# Mutations at a nanobody interface with dethiobiotin synthetase BioD

A lysine on a strand, next to a loop histidine, marks the site at which a 112-residue nanobody (VHH) is modelled against the ATP-dependent dethiobiotin synthetase BioD of an Acetobacteraceae bacterium. All structures and binding effects described here come from computational prediction of the complex, and none has been measured.

Target sequence: MRKLSSPKSLNPFPNLFQQVQPKKGFFITGTDTDVGKTFQSAKYVRDLHAVYWKPFQTGLKSDSGDSATVLKESGCPKTDILPCAYEFQEPICPFSAAEAENRTIDPKEITLPFYNQNRTLIIEGAGGLMVPLWQDLFIIDFIKATNLPVILVAKNKLGALNHIFSSLALLEAYNIPLHKLILWGEDKQGNKSVLKNFLPPEKLL

Starting nanobody sequence: EVQLVESGGGLVQAGGSLRLSCVASGITISNHTMAWYRQPPGNERDWVATIEGALTEYADSVKGRFTVSRDNAKNTLYLQMNSLEPEDTATYYCWDMSNQIWGQGTLVTVSS

Predicted complex (target, then binder):
């Protein structure tokens, strides 16, 4: 039986920066699927005039994917949208989607495509931090390998605090810097008041 | 009521400098993505600069001459404009991405 994810002592993505290394940027991840990561990515791409990368795209049988949405919603030139490392048809986690197509995800083959490294880079994750990629690798392992600070997106609803604090605890355990938590939606449950006790004002939106 | 108010515009000769301010009231902007845009006479609004935490980005036309910054204690966004050119003549607007609101603008006129 495989152990659950823990911080890796070696970088499992050795060729990630073979072509280019980012100088500045953010990794946008969420507490769950469908919490608004793509909407926030598009806003950051527009307002930072950033280059965008969605490394792991699933669900292409259902829609055109997150890269197409960011292109449309940010108004950026098409050349600012980097090609995905992996694209899958089924709207499920990358591990399962790859298996459904009789494919694997090889961490050694994942390479950030070339772009002007003086530009800000926005990388969008797939689902939440503990979404399986392949074998014992999860999205959080990939985030760690990028060395980018995280923008964590959450929808403000009943039950959000458990998902948020679980994500924050994992980021801390992996020594991944939080740039900002974005909690969107009407605050009927007082979730922001609770979070203000744990996050400085510059990191809670 | 949430407002962004720009100031510091005026008439300046080419080669001169100006410092624009954008004061926010009714909100705290320390955790917001903030930007400067400008609208030359008879033209569309063009992006100038963006600040997100410590990260800054600039349009190519102003890079090296303009600096965006903020003072969180004063709830104020700044644009330092150096080596001004007549092409910099525009109304300058403050933009708050988080609230998706514009300021009312401040006019900068650069004479040759």
């Amino acid at each position: 039986m495989r152990k659950l994810s823990s911080p890796k002592s070696l970088n499992p993505f050795p060729n990630l920066f073979q072509q280019v290394q980012p100088k500045k940027g953010f990794f946008i991840t969420g507490t769950d699927t469908d919490v608004g990561k793509t909407f926030q990515s598009a806003k950051y791409v527009r307002d930072l005039h950033a280059v965008y990368w969605k490394p792991f795209q699933t669900g292409l049988k259902s829609d055109s994917g997150d890269s197409a949405t960011v292109l449309k919603e940010s108004g950026c030139p098409k050349t600012d949208i980097l090609p995905c490392a992996y694209e899958f048809q089924e709207p499920i986690c990358p591990f399962s989607a790859a298996e459904a197509e009789n494919r694997t995800i090889d961490p050694k083959e994942i390479t950030l495509p070339f772009y002007n490294q003086n530009r800000t880079l926005i990388i969008e994750g797939a689902g939440g931090l503990m979404v399986p990629l392949w074998q014992d690798l999860f999205i959080i392992d990939f985030i760690k390998a990028t060395n980018l600070p995280v923008i964590l997106v959450a929808k403000n609803k009943l039950g959000a605090l458990n998902h948020i604090f679980s994500s924050l605890a994992l980021l801390e355990a992996y020594n991944i810097p939080l740039h900002k938590l974005i909690l969107w939606g009407e605050d009927k449950q007082g979730n922001k008041s609770v979070l203000k006790n744990f996050l400085p004002p510059e990191k809670l939106l | 009521e949430v407002q962004l108010v720009e100031s510091g515009g005026g008439l300046v000769q080419a080669g001169g400098s100006l410092r624009l301010s954008c004061v926010a009231s009714g909100i705290t902007i320390s955790n917001h993505t903030m930007a400067w845009y400008r609208q030359p006479p008879g033209n569309e609004r063009d992006w100038v600069a963006t600040i997100e935490g410590a990260l800054t980005e600039y349009a190519d036309s102003v890079k090296g001459r303009f600096t965006v910054s903020r003072d969180n204690a004063k709830n104020t966004l700044y644009l330092q404009m150096n080596s001004l050119e007549p092409e910099d003549t525009a109304t300058y607007y403050c933009w708050d991405m988080s609230n998706q609101i514009w300021g009312q603008g401040t006019l900068v006129t650069v004479s040759s």

Residues are numbered sequentially along each chain, without an antibody numbering scheme. The target's lysine and histidine are K180 and H179. Its site also includes helical residues K43, Y44, D47 and L48, strand residue F26, loop residues K24 and T120, and the terminal stretch from P201 to L205. All mutations are in the binder, and each mutant is made from the best design so far.

## 1. G53Y

The G53Y mutant is predicted to bind far less avidly than the starting design. G53, in CDR2, only grazes the target's H179, and with tyrosine there the complex cannot be modelled with confidence. The loop probably lacks room for an aromatic ring.

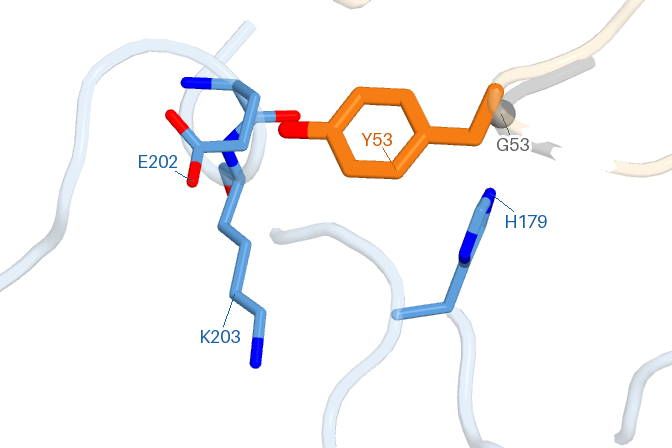
G53Y overlaid on the earlier pose near H179, E202 and K203, with the old side chain gray, the new one orange and target residues blue. Only one of the repeated predictions is pictured each time, with dashes for its possible hydrogen bonds; some don't hold up in repeat predictions, and the text doesn't count them.

## 2. T50E+W95L

Judged against the starting design, T50E+W95L has a much looser predicted hold. T50 in CDR2 hydrogen-bonds to the backbone of the target's D47 and lies against D47 and L48, while W95 in CDR3 also hydrogen-bonds to D47. No reliable pose emerges. Glutamate would put a negative charge beside that aspartate, and leucine lacks the indole's hydrogen-bond donor, so either could be responsible.

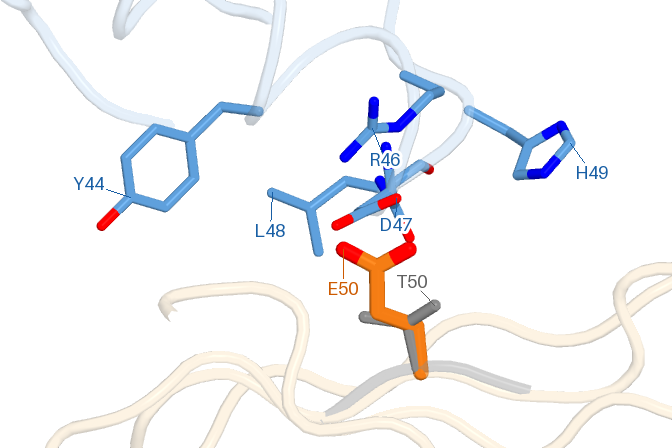
T50E overlaid on the earlier pose beside target D47, L48 and H49.

## 3. T56V+E57P

T56V+E57P is expected to bind much less tightly than the starting design. In CDR2, T56 merely brushes the target's K24, whereas E57 forms a salt bridge with it and hydrogen-bonds to the side chain and backbone of target T120. The mutant's placement is uncertain. Proline, which cannot supply these polar contacts and constrains the backbone, is the likelier cause.

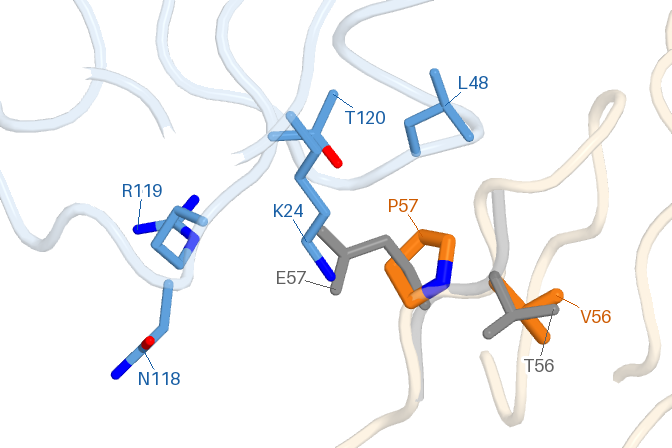
T56V+E57P overlaid on the earlier pose near target K24, R119 and T120.

## 4. N31S+E52D

N31S+E52D, compared with the starting design, is predicted to enhance affinity, and it becomes the best design so far. In CDR1, S31 keeps the asparagine's hydrogen bonds to target K180 and L204 and its contact with E202, loses the bond to P201, and now touches L205. In CDR2, D52 retains the K180 salt bridge and H179 hydrogen bond, trading the glutamate's packing against F26 and Y44 for a hydrogen bond to Y44.

Elsewhere, binder S30 and H32 gain contact with target E202 and L205, respectively, and the binder's S98 backbone bonds to K43. The shorter side chains may let the loops settle closer, although their contributions cannot be separated.

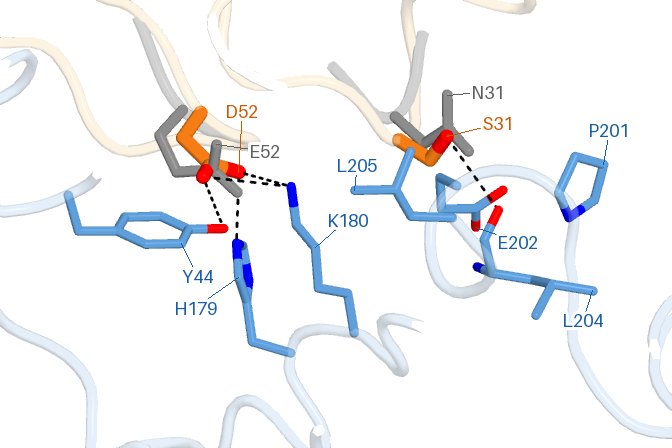
N31S+E52D with target Y44, H179, K180, E202, L204 and L205.

## 5. G53P+E57L

The G53P+E57L mutant is predicted to bind far less avidly than the best design so far, which carries N31S+E52D. No convincing complex is obtained. Leucine cannot reproduce the polar contacts of E57 with target K24 and T120, and proline may distort CDR2 where glycine left it flexible.

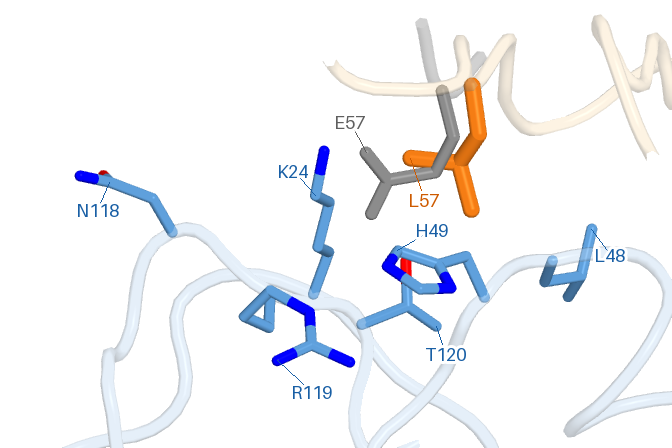
E57L near target K24, L48 and T120.

## 6. T50N+L55V

For T50N+L55V, the modelled hold is much looser than that of the best design so far, and the pose is unresolved. L55 in CDR2 rests on the target's hydrophobic F26 and L48, which the shorter valine may not reach. Asparagine can still donate a hydrogen bond, but may fit against target D47 and L48 less well than threonine.

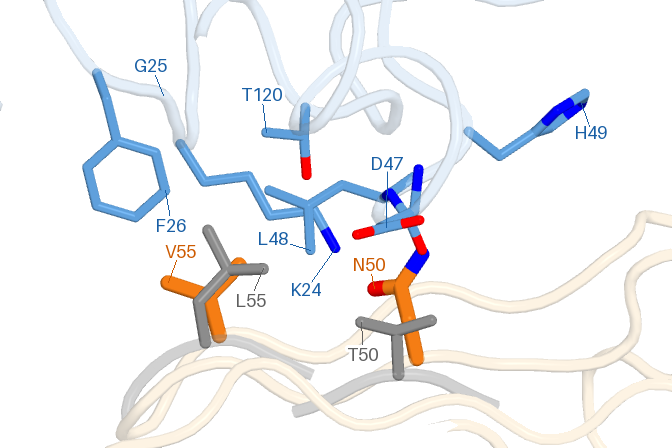
T50N+L55V with target F26, D47 and L48.

## 7. H32V+M97V

H32V+M97V is expected to bind much less tightly than the best design so far. H32 in CDR1 leans on target L205. M97 in CDR3 lies across target K43, Y44 and D47, with its backbone bonded to K43. The mutant finds no dependable placement, possibly because short, branched valine covers neither surface as well.

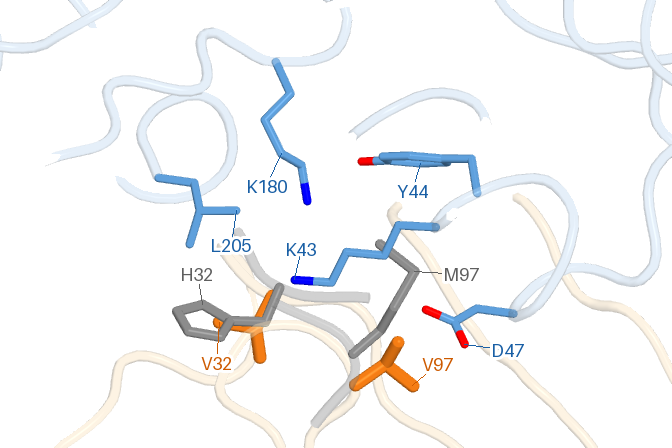
H32V+M97V with target K43, Y44, D47 and L205.

## 8. D52S+L55I

D52S+L55I is predicted to reduce affinity sharply relative to the best design so far, and yields no trustworthy pose. Serine removes the charge that pairs with target K180. Isoleucine preserves hydrophobicity at position 55, but branches closer to the backbone and may sit differently on target F26 and L48.

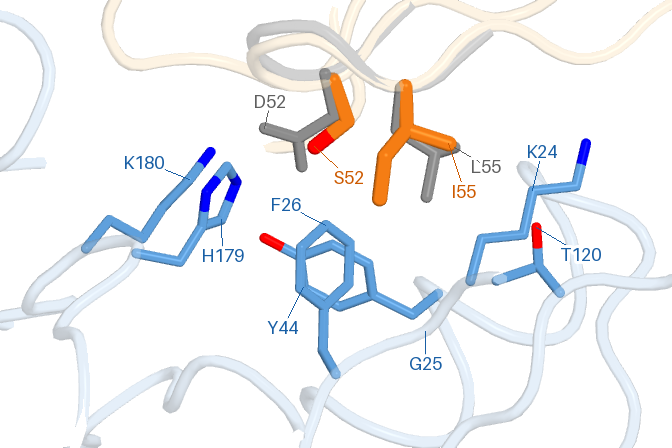
D52S+L55I overlaid on the earlier pose near target F26, H179 and K180.

## 9. W95F+S98L

The W95F+S98L mutant is computed to bind far less avidly than the best design so far, with its position on the target undetermined. Phenylalanine stays aromatic but cannot donate the tryptophan's hydrogen bond to target D47. Leucine adds bulk in CDR3 where S98 touches target L205 and bonds through its backbone to K43.

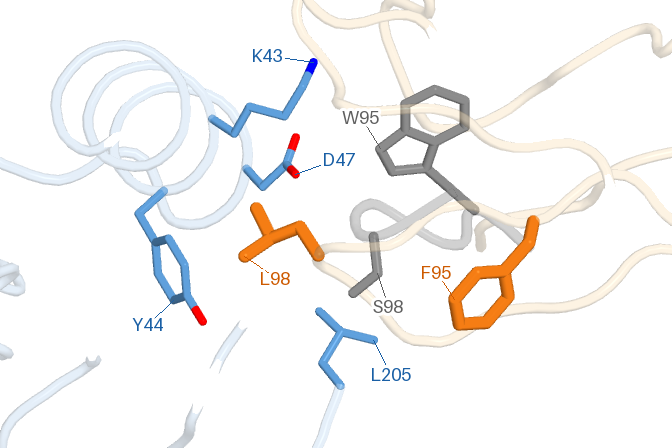
W95F+S98L with target K43, D47 and L205.

## 10. D52F+S98G

Against the best design so far, D52F+S98G has a much looser predicted hold and no credible pose. Phenylalanine puts a large nonpolar ring where aspartate engaged target Y44, H179 and K180. Glycine could keep the backbone bond to target K43, but offers less to L205 and may loosen CDR3.

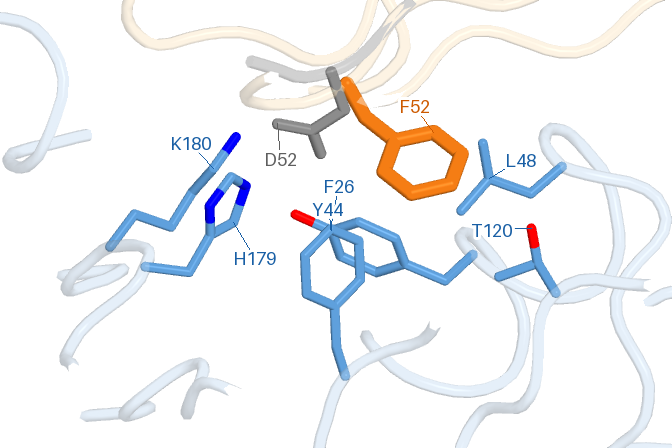
D52F overlaid on the earlier pose near target Y44, H179 and K180.

## 11. L55W

Taken alone, L55W is expected to bind much less tightly than the best design so far. The leucine's fit against target F26 and L48 gives way to a complex that cannot be placed reliably. Hydrophobicity alone appears insufficient here, and the indole is probably too large.

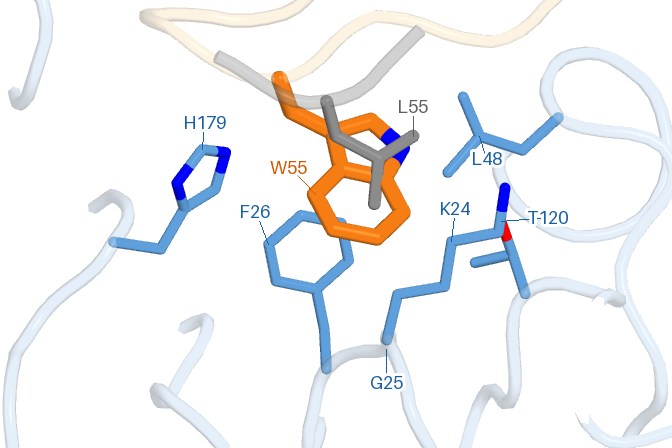
L55W with target K24, F26 and L48.

## 12. S31A+G53A+S98D

S31A+G53A+S98D is predicted to enhance affinity over the best design so far, and all three mutations are carried forward. A31 loses the serine's hydrogen bond to target L204 but keeps its backbone bond to K180 and its contacts with E202 and L205. A53 still only skims target H179, while neighboring A54 now meets F26. D98 makes the same contacts as serine, with target K43 and L205.

Binder S30 eases away from E202, and D52 loses its Y44 bond and its packing against H179. These contacts do not readily explain the gain. Alanine may steady CDR2, and aspartate may suit the charge of K43, although no salt bridge is seen.

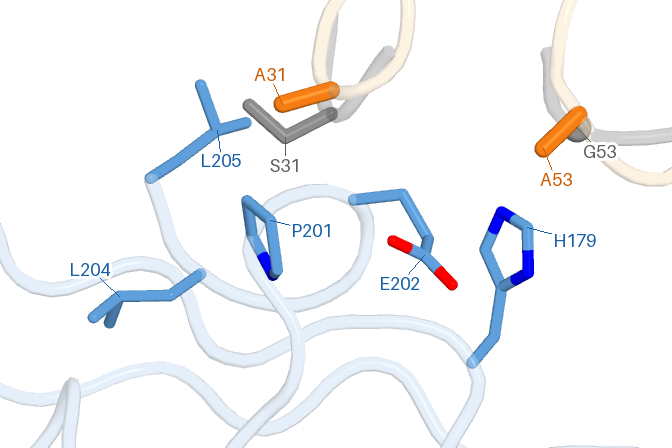
S31A and G53A with target H179, E202, L204 and L205.

## 13. S30R+L55Y+E57D

The S30R+L55Y+E57D mutant is predicted to bind far less avidly than the best design so far, and no binding mode is established. Arginine replaces a CDR1 serine that scarcely reaches target E202. Tyrosine may crowd target F26 and L48, while aspartate keeps the charge of E57 but may be too short to reach both K24 and T120.

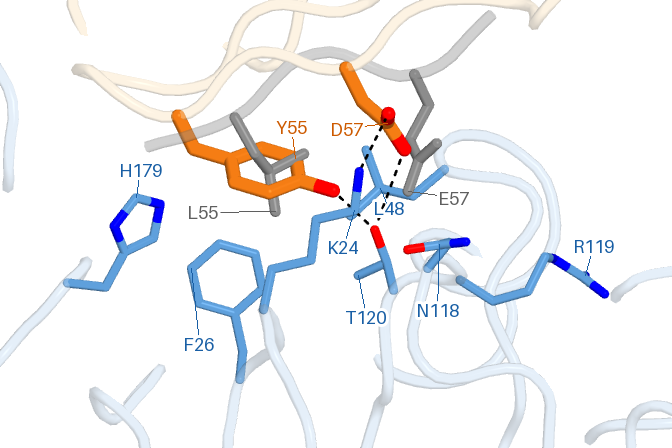
L55Y and E57D with target K24, F26, L48 and T120.

## 14. T50N+M97D

With T50N+M97D, the computed hold is much looser than in the best design so far, and the pose remains uncertain. Aspartate gives up the methionine's broad contact with target K43, Y44 and D47 and may be repelled by D47. T50N also appears in mutant 6, but is never tested alone.

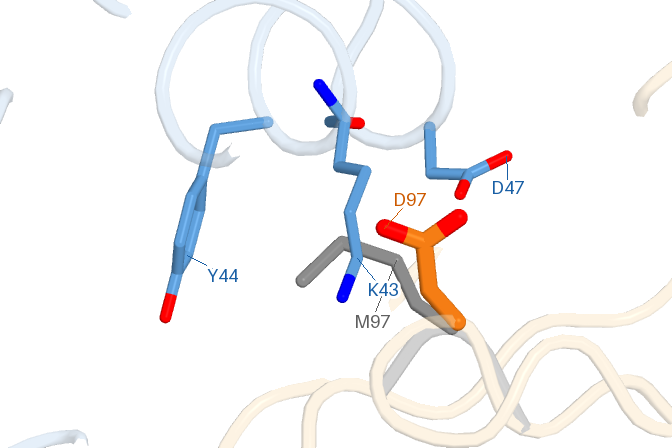
M97D overlaid on the earlier pose beside target K43, Y44 and D47.

## 15. D52R

On its own, D52R is expected to bind much less tightly than the best design so far. The aspartate pairs with target K180 and hydrogen-bonds to H179, whereas the arginine mutant has no well-defined pose. A long, positive side chain facing a lysine plausibly causes both repulsion and crowding.

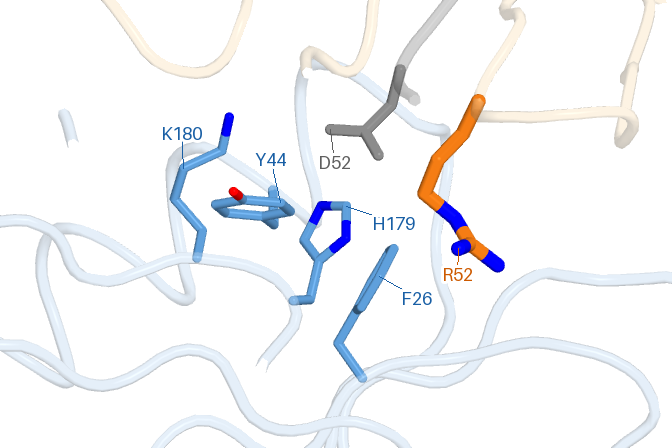
D52R with target Y44, H179 and K180.

## 16. S30G+D52E

S30G+D52E, compared with the best design so far, is predicted to reduce affinity greatly. G30, like serine, hardly contacts target E202. E52 keeps the K180 salt bridge and H179 bond and again presses against target F26, Y44 and H179.

However, binder A54 loses F26, L55 shifts from L48 to K24, and framework W47 loses a hydrogen bond to the target's D47 backbone. The longer acid may displace CDR2, consistent with mutant 4, though an effect of the glycine cannot be excluded.

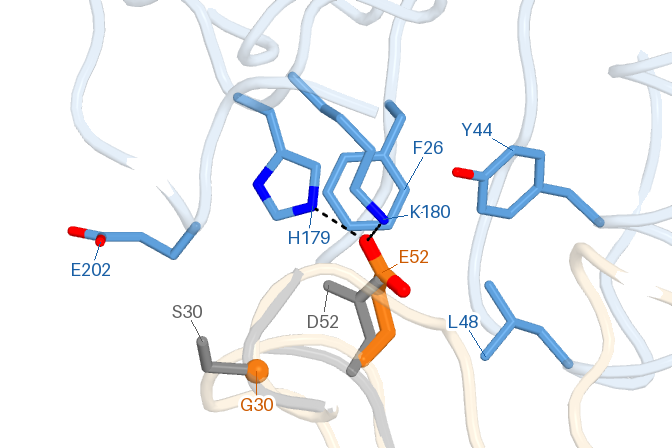
S30G+D52E with target F26, Y44, H179, K180 and E202.

## 17. H32N+T56A+D98I

The H32N+T56A+D98I mutant is predicted to bind far less avidly than the best design so far, and cannot be positioned with confidence. Asparagine removes the ring that rests on target L205, and isoleucine introduces a bulky, nonpolar group near K43 and L205. T56 has little contact to lose, but may help shape CDR2.

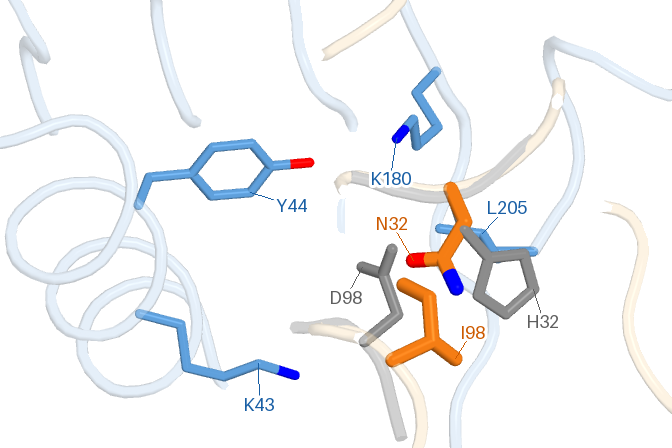
H32N and D98I overlaid on the earlier pose near target K43, K180 and L205.

## 18. Q100M

Judged against the best design so far, Q100M has a firmer predicted hold, and it is retained. Glutamine and methionine at this CDR3 position both lie against target K43, so the contacts alone do not explain the gain. Methionine may be the better match for the lysine's aliphatic stem.

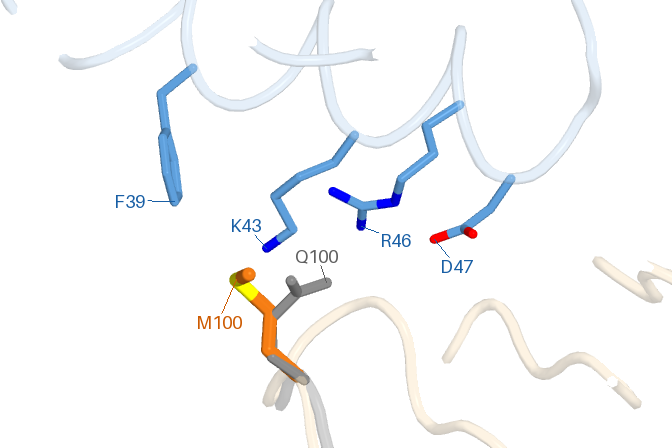
Q100M with target F39, K43, R46 and D47.

## The final design and what the target favors

The best design overall is mutant 18, which differs from the start by N31A+E52D+G53A+S98D+Q100M. Its interface is modelled with confidence, and its predicted binding is far stronger than that of the starting design.

Final nanobody sequence: EVQLVESGGGLVQAGGSLRLSCVASGITISAHTMAWYRQPPGNERDWVATIDAALTEYADSVKGRFTVSRDNAKNTLYLQMNSLEPEDTATYYCWDMDNMIWGQGTLVTVSS

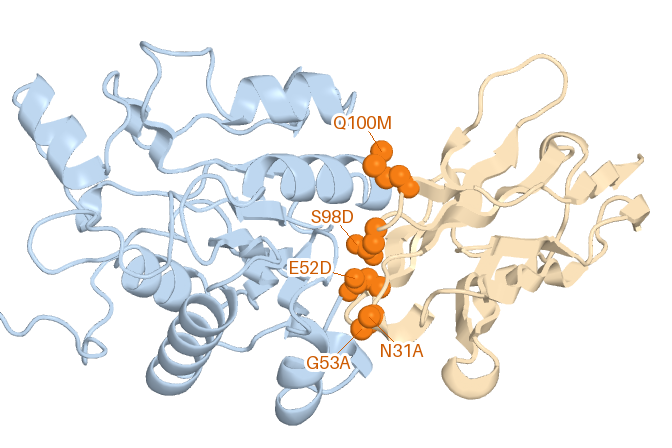
The whole final complex, with the target pale blue, the binder pale orange and side chains that differ from the start as orange spheres.

The predictions favor an acid of the right length at each end of the CDR2 loop: aspartate at binder position 52 for target K180 and H179, and glutamate at 57 for K24 and T120. Between them, they favor alanine at 53 and leucine at 55, the latter covering target F26 and L48. Target D47 is served by hydrogen-bond donors, namely binder Y37, W47, T50 and W95. Methionines at 97 and 100 suit the helix surface around target K43, with a short, polar residue at 98. In CDR1, a small residue at 31 and histidine at 32 meet target L205, while the backbone of 31 and T33 bond to K180.

The predictions disfavor aromatic bulk at binder positions 53 and 55 and a positive charge at 52. Less certainly, because these mutations are only tested in combination, they argue against acids at 50 or 97 beside target D47, loss of the donor at 95, branched hydrophobic residues at 98, and proline at 53 or 57.